Designing a minibinder for a bacterial DUF5615 domain-containing protein

The site on this DUF5615 domain-containing protein poses a problem of mixed chemistry: greasy leucine and phenylalanine side chains lie among charged arginines, lysines and glutamate. A binder has to cover the nonpolar surface without stranding charged groups away from water or a partner. Every structure and outcome here is computed, and none has been measured.

Target sequence: MLKFFADENVHSEIISSLREKSLDIMTVFDAALAGRKDYEILEYCQKRGFILLTGDKDFGGLLEFGCLFGKGKVVLFRYTLINIQKIVSEFMEMLKNEEKKLLDCKSVLVVLTEGRYRIHCPK

Starting binder, 84 residues: NKFYKEFSSRNMSDEELDEYFSFLEDLMEEMVEAYIENPKSFRANAYKIIKKKTEEGGFDFEYFLREFKYIIKFAREYAEEEQQ

Predicted complex (target, then binder):
Amino acid sequence: MLKFFADENVHSEIISSLREKSLDIMTVFDAALAGRKDYEILEYCQKRGFILLTGDKDFGGLLEFGCLFGKGKVVLFRYTLINIQKIVSEFMEMLKNEEKKLLDCKSVLVVLTEGRYRIHCPK
Amino acid sequence: NKFYKEFSSRNMSDEELDEYFSFLEDLMEEMVEAYIENPKSFRANAYKIIKKKTEEGGFDFEYFLREFKYIIKFAREYAEEEQQ
Repeated sequence: MLKFFADENVHSEIISSLREKSLDIMTVFDAALAGRKDYEILEYCQKRGFILLTGDKDFGGLLEFGCLFGKGKVVLFRYTLINIQKIVSEFMEMLKNEEKKLLDCKSVLVVLTEGRYRIHCPK
Repeated sequence: NKFYKEFSSRNMSDEELDEYFSFLEDLMEEMVEAYIENPKSFRANAYKIIKKKTEEGGFDFEYFLREFKYIIKFAREYAEEEQQ
């Protein structure tokens, strides 16, 4: 069963809508980790098998290299317009299509944009 | 270099993302091999590898240098896990 962790960069209405679809989502606020460095959040998620949800505008070397070096699973929301229902729908479609990769890959990076997504499973 | 600072930008095409990730995978493989081959000189060798690969690939060396400590940390950890 997939477990998700959202940092403070993900719009709260996206989180609420995904939870309404019965997804298991913890947030940085639930874990009292708000304001922690990105590598602390990534390591926290990796140790617990959480898929990190983030809207960070920069990939940052930490996320890119962390995923490539087996440090976890990340979904990046890269939308120019915030349409909650469209974003949630596209996330759910991605999840339906890629659940096996999200479970089986040691690490994975998904980039969601309007109308499409990219998934990279290193190795 | 504006292109490299927009790596996380939603403006990057699928083809550009594929190219970028292929570059990162090649870089990762060389870094892991360099660590396994000579752990004591890894930091110096990693610097040379990053410089060479970014210049050949047309990517911003300054960006990778800024992230250098994470790159070597994760490459070292990954190599050590693979040796277990």

Each round makes substitutions in the baseline, the best binder so far. Substituted residues always belong to the binder, and the residues they contact belong to the target.

Round 1. What happens with Arg10 to His in the loop, Leu24 to Met in helix 1 and Tyr78 to Phe in helix 3? Prediction: the set is tolerated, leaving the baseline unchanged. The pose shifts, and His10 loses arginine's packing and hydrogen bond along the target's Arg78 to Thr80 stretch. Met24 and Phe78 preserve the nonpolar contacts with target Phe65, Leu68 and Phe69.

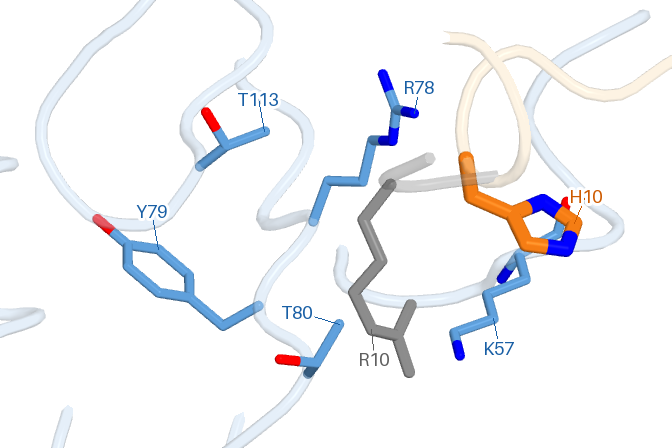
Arg10 to His near target Arg78, Tyr79 and Thr80, with the old side chain gray, the new one orange and target residues blue. In every panel, a dashed line is a polar contact in that particular model; the text follows the consensus of the predictions, so the two can differ.

Round 2. How do Glu81 to Ala and Glu82 to Leu, at the end of helix 3, fare? Prediction: binding is modelled as worse, and both are dropped. Each glutamate forms a salt bridge with target Lys106, which nonpolar replacements cannot do. No reliable pose emerges, suggesting that negative charge here helps position the helix.

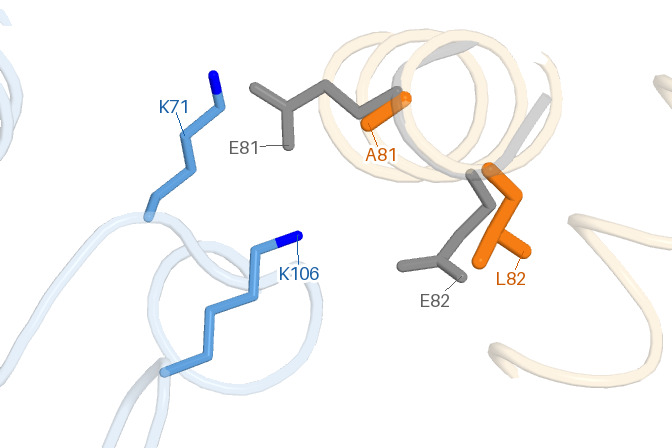
Glu81 to Ala and Glu82 to Leu, overlaid on the baseline pose near target Lys71 and Lys106.

Round 3. What follows from Ser9 to Ile in the loop and Glu25 to Leu in helix 1? Prediction: little changes, so the baseline stays. In a shifted pose, Ile9 finds target Leu76, where serine has no steady partner. Leu25 trades a hydrogen bond to target His120 for packing against Pro122, and the gains and losses may cancel.

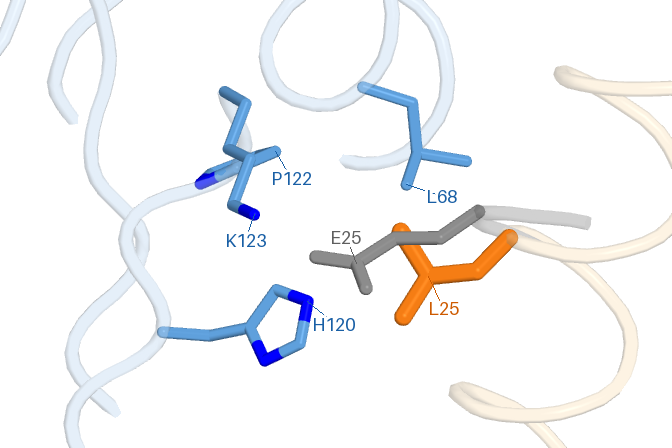
Glu25 to Leu near target His120 and Pro122.

Round 4. What about Ser8 to Thr, Arg10 to Tyr and Phe21 to Tyr? Prediction: the variant performs about equally in silico and is set aside. The pose moves and both loop positions lose their hydrogen bonds. On helix 1, Tyr21 keeps the ring against target Leu109 and His120 and adds a hydrogen bond to Glu64.

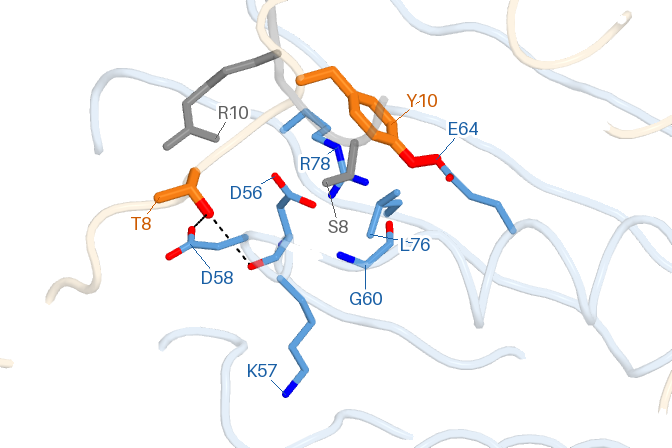
Ser8 to Thr and Arg10 to Tyr near target Asp58, Glu64 and Arg78.

Round 5. How does the binder respond to Asp14 to Ile in helix 1 and Ala75 to Phe in helix 3? Prediction: both are tolerated, though neither is kept. Ile14 gives up a salt bridge to target Arg116 but packs against it and Arg118. Phe75 touches target Phe69, as alanine does, so there appears to be room for a larger nonpolar group as the pose adjusts.

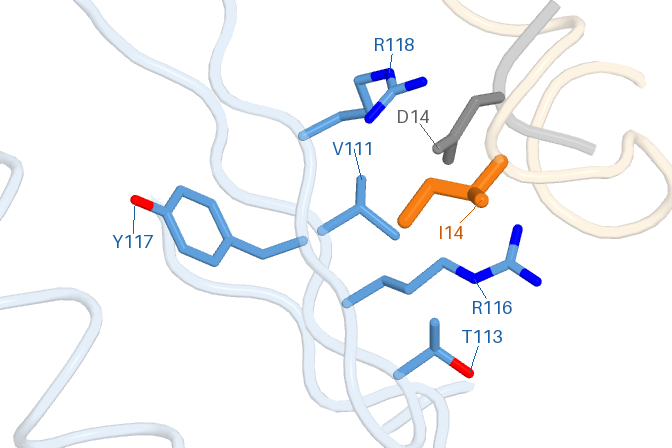
Asp14 to Ile near target Arg116 and Arg118.

Round 6. What comes of Arg10 to Val with Tyr70 to Trp in helix 3? Prediction: there is no clear gain or loss, and the baseline holds. Val10 retains only the contact with target Arg78. The broader Trp70 ring touches target Leu62 as well as Tyr39, without a net benefit in this pairing.

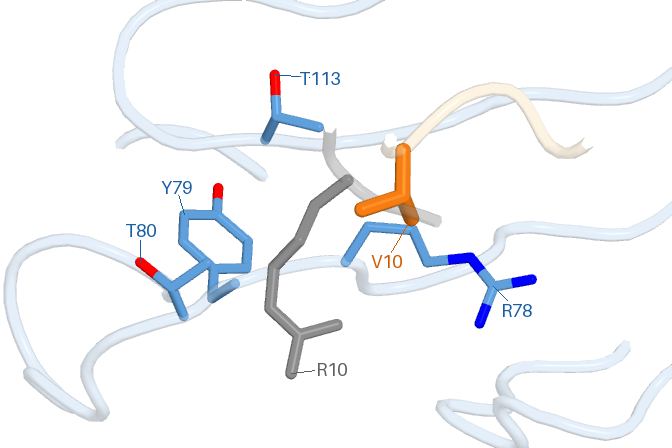
Arg10 to Val near target Arg78, Tyr79 and Thr80.

Round 7. How do Ser9 to Ile, Arg10 to Ser and Gln83 to Leu compare? Prediction: the variant is about as likely to bind, by the model, and is not adopted. In a shifted pose, Ile9 meets target Glu64 and Ser10 keeps only Arg78. Position 83 has no steady contact either way. Arginine's original loop contacts seem dispensable on this baseline.

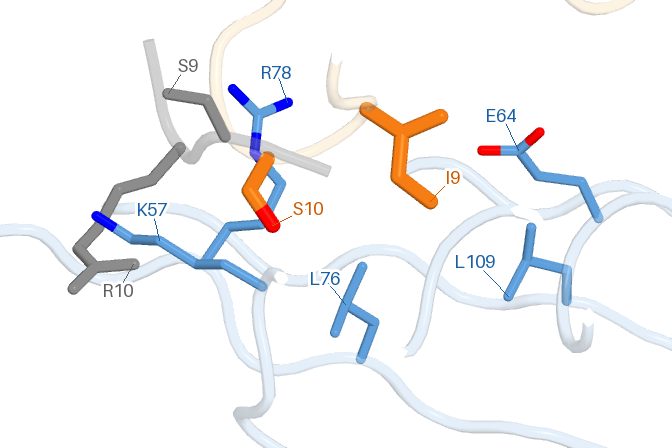
Ser9 to Ile and Arg10 to Ser, with the old binder overlaid on the new pose, near target Glu64 and Arg78.

Round 8. What is the effect of Leu17 to Glu in helix 1 and Glu67 to Asn in helix 3? Prediction: the pair outperforms the baseline in silico and replaces it. Glu17 still packs against target Arg118 and adds a hydrogen bond to His120. Asn67 hydrogen-bonds to the backbone of target Gly61, which Glu67 only packs against, and reaches Phe65. Either new polar pairing could underlie the gain.

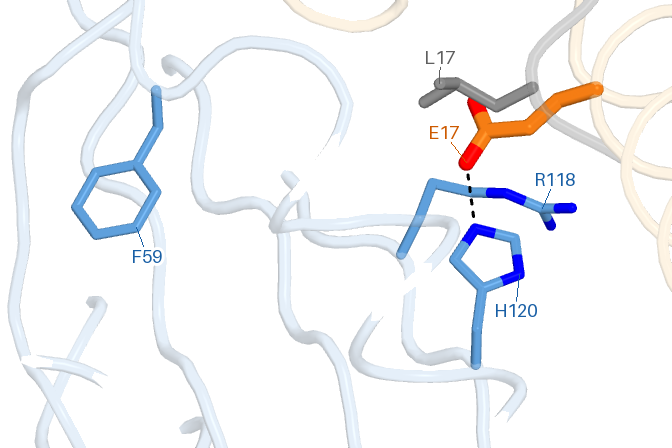
Leu17 to Glu near target Arg118 and His120.

Round 9. What happens with Leu24 to Asp and Tyr78 to Met? Prediction: a large loss is computed, and both are discarded. No dependable pose is found. Leu24 lies against target Glu64, Phe65 and Leu68, so aspartate would put a charge beside nonpolar groups and another acid. Removing the Tyr78 ring from target Phe69 may add to the cost.

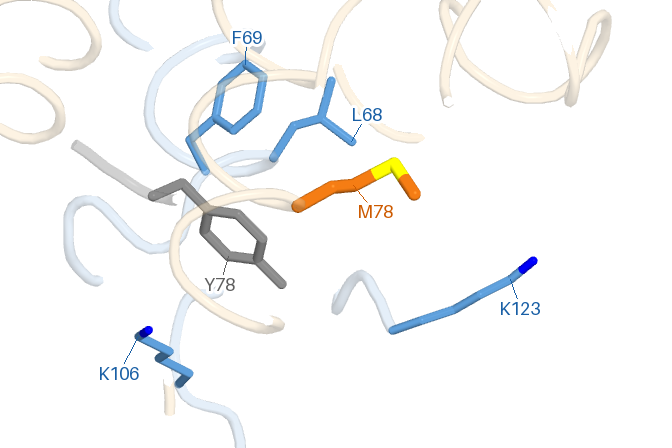
Tyr78 to Met, overlaid on the baseline pose near target Leu68 and Phe69.

Round 10. How do Glu17 to Met and Phe21 to Ile, both in helix 1, fare? Prediction: the variant is expected to bind worse and is dropped. The pose shifts, and Met17 leaves target Arg118 and His120 for Arg78. Ile21 keeps His120 but loses the ring's contacts with Glu64 and Leu109. Either substitution could be responsible.

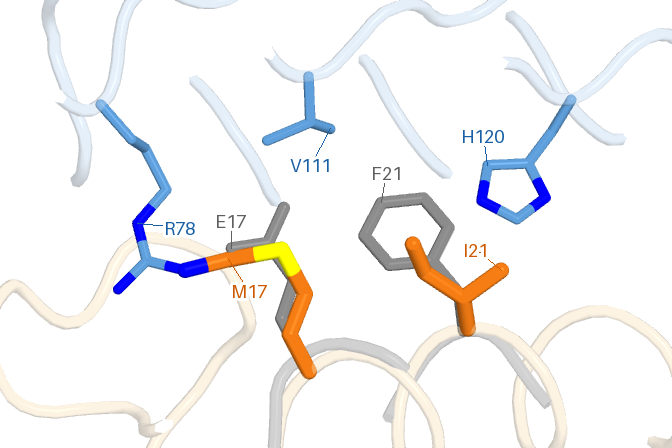
Glu17 to Met and Phe21 to Ile, with the old binder overlaid on the new pose, near target Arg78 and His120.

Round 11. What follows from Asp14 to Asn, Leu24 to Ala and Tyr70 to Trp? Prediction: a large gain is computed, making this the baseline. Asn14 loses the salt bridges to target Arg116 and Arg118, Ala24 touches only Leu68, and Trp70 keeps Tyr39 and Leu62. Elsewhere, binder Val32 reaches target Phe69, and Glu25 takes over from Glu17 in hydrogen-bonding to His120. A smaller residue 24 may let the helices settle better, but the contacts do not readily explain so large a gain.

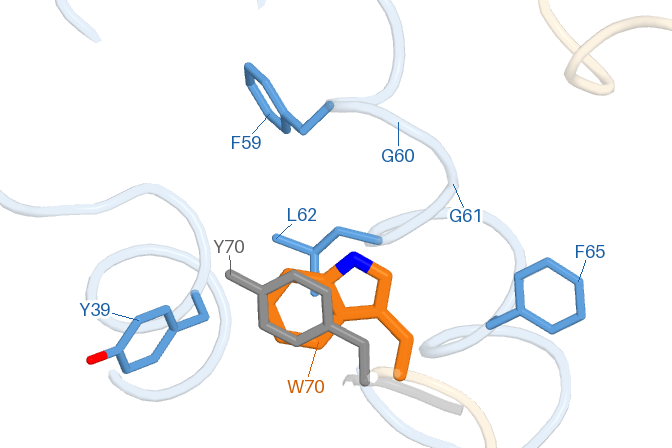
Tyr70 to Trp near target Tyr39 and Leu62.

Round 12. What about Glu6 to Gln, Arg10 to Glu and Glu81 to Trp? Prediction: the set is severely damaging in the model and is rejected. No convincing pose remains. Loop residue Glu6 only grazes the target, but on this baseline Arg10 pairs with target Glu64 and Glu81 with Lys71. Reversing one charge and removing the other plausibly costs both salt bridges.

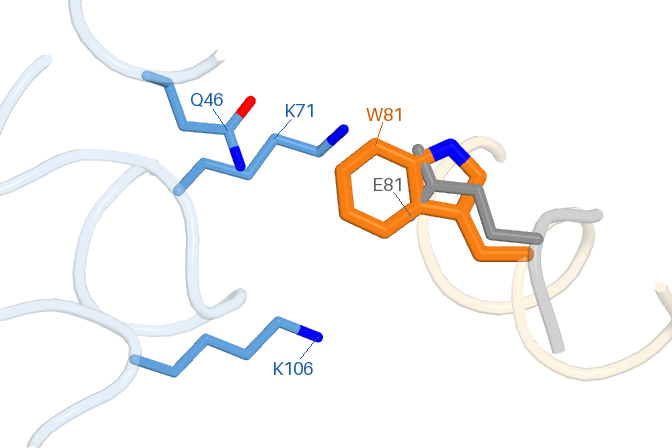
Glu81 to Trp, overlaid on the baseline pose near target Lys71 and Lys106.

Round 13. How does the binder respond to Glu6 to Ile, Ala24 to Gln and Ala75 to Arg? Prediction: it is far less likely to bind, by the model, so the baseline stays. The two alanines face target Leu68 and Phe69, and the variant has no reliable pose. Polarity is a plausible cause, since bulky but nonpolar residues are tolerated at both positions on the starting binder.

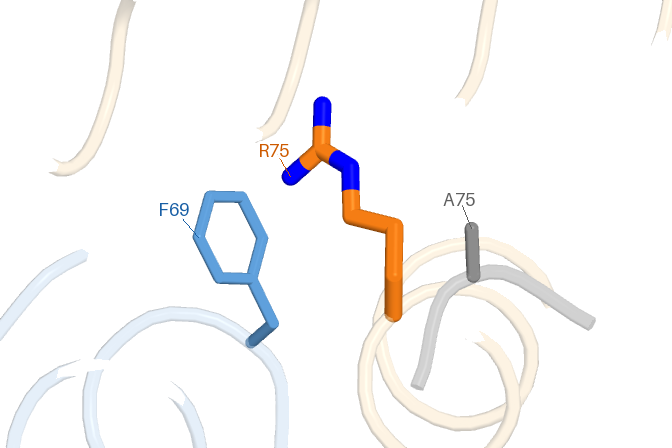
Ala75 to Arg beside target Phe69.

Round 14. What comes of Arg10 to Lys with Glu77 to Asp in helix 3? Prediction: the pair underperforms badly in silico and is not kept. Both charges are preserved, yet both salt bridges vanish. Lys10 leaves target Glu64, and the shorter Asp77 only brushes Lys71. Reach and shape seem to matter alongside charge.

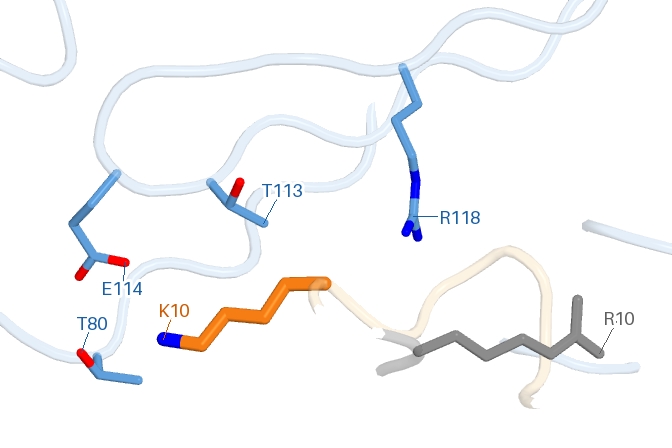
Arg10 to Lys, with the old binder overlaid on the new pose, near target Thr80 and Glu114.

Round 15. What is the effect of Asn14 to Asp and Met28 to Arg in helix 1? Prediction: the pair is computed to be advantageous and becomes the baseline. Arg28 gives up methionine's contact with target Phe65 but still packs against Leu68 and Phe69, adding hydrogen bonds to the backbones of Leu68 and Lys123. Position 14 has no steady contact either way, so arginine is the likelier contributor, though it is not tested alone.

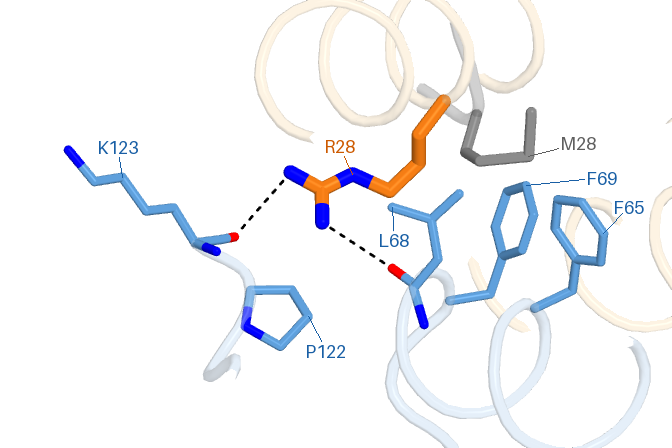
Met28 to Arg near target Leu68, Phe69 and Lys123.

Round 16. How do Ala75 to Pro, Glu77 to Ile and Glu81 to Gln compare? Prediction: binding is modelled as much worse, and all are discarded. No trustworthy pose is found. The glutamates supply salt bridges to target Lys71 and Lys106, which neutral replacements cannot make. Proline may also distort helix 3 where it meets target Phe69.

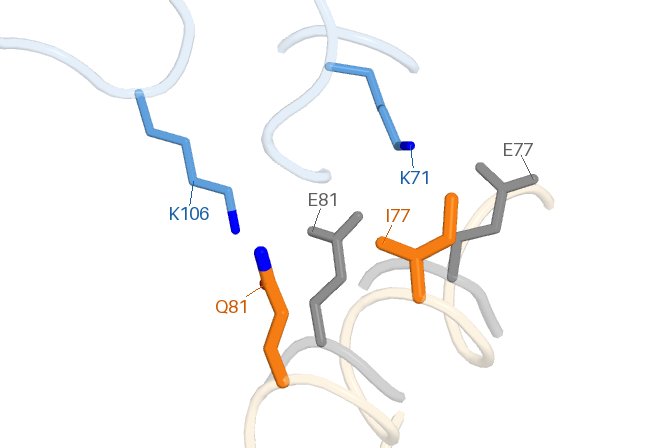
Glu77 to Ile and Glu81 to Gln, overlaid on the baseline pose near target Lys71 and Lys106.

Round 17. What happens with Ser9 to Ile and Phe21 to Val? Prediction: the variant underperforms in silico, and the baseline stands. In a shifted pose, Val21 touches target Leu68 and His120, while Ile9 trades a backbone hydrogen bond to Arg118 for contacts including Phe59, Glu64 and Leu109. Binder Phe7 loses target Leu109 and Val111. Ile9 is tolerated on the starting binder, so suspicion falls on losing the ring at 21, although the loop rearrangement may also count.

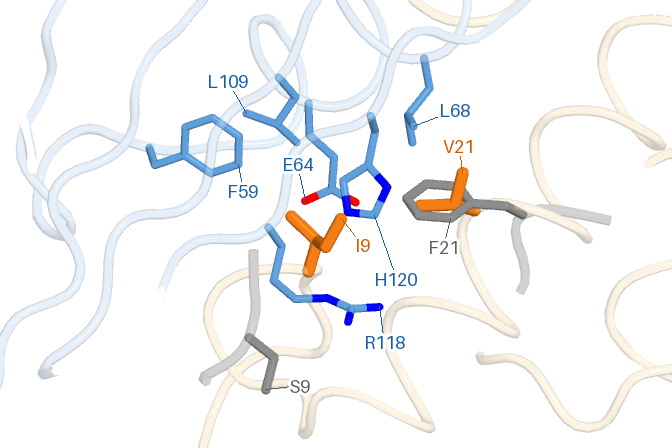
Ser9 to Ile and Phe21 to Val near target Glu64, Leu109 and His120.

The best design comes from round 15, with a confidently modelled interface and far better predicted binding than the start. It carries Leu17 to Glu, Leu24 to Ala, Met28 to Arg, Glu67 to Asn and Tyr70 to Trp, with position 14 back at aspartate.

Final binder: NKFYKEFSSRNMSDEEEDEYFSFAEDLREEMVEAYIENPKSFRANAYKIIKKKTEEGGFDFEYFLRNFKWIIKFAREYAEEEQQ

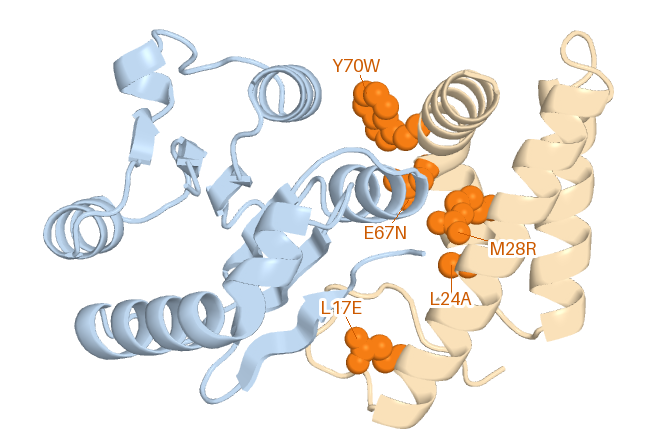
The whole final complex, with the target pale blue, the binder pale orange and side chains that differ from the start as orange spheres.

The predictions favor nonpolar cover for the target's Leu62, Phe65, Leu68 and Phe69, supplied by binder Ala24, Phe64, Trp70, Ile71, Phe74, Ala75 and Tyr78. They also favor an aromatic ring at binder position 21 against target His120, and the modelled loop lays Phe7 across target Leu109 and Val111. Around this core, the preferred binder residues are polar: Glu17 beside target Arg118, Asn67 beside Gly61, Arg28 reaching backbone groups, and Glu77 and Glu81 pairing with Lys71 and Lys106.

Because substitutions are tested in groups, individual preferences remain inferences. The predictions argue against polar or charged residues at binder positions 24 and 75, proline at 75, branched aliphatic residues at 21, and shortening or neutralizing the glutamates that meet the lysines. Arg10 looks replaceable at first but is best retained once the interface changes around it.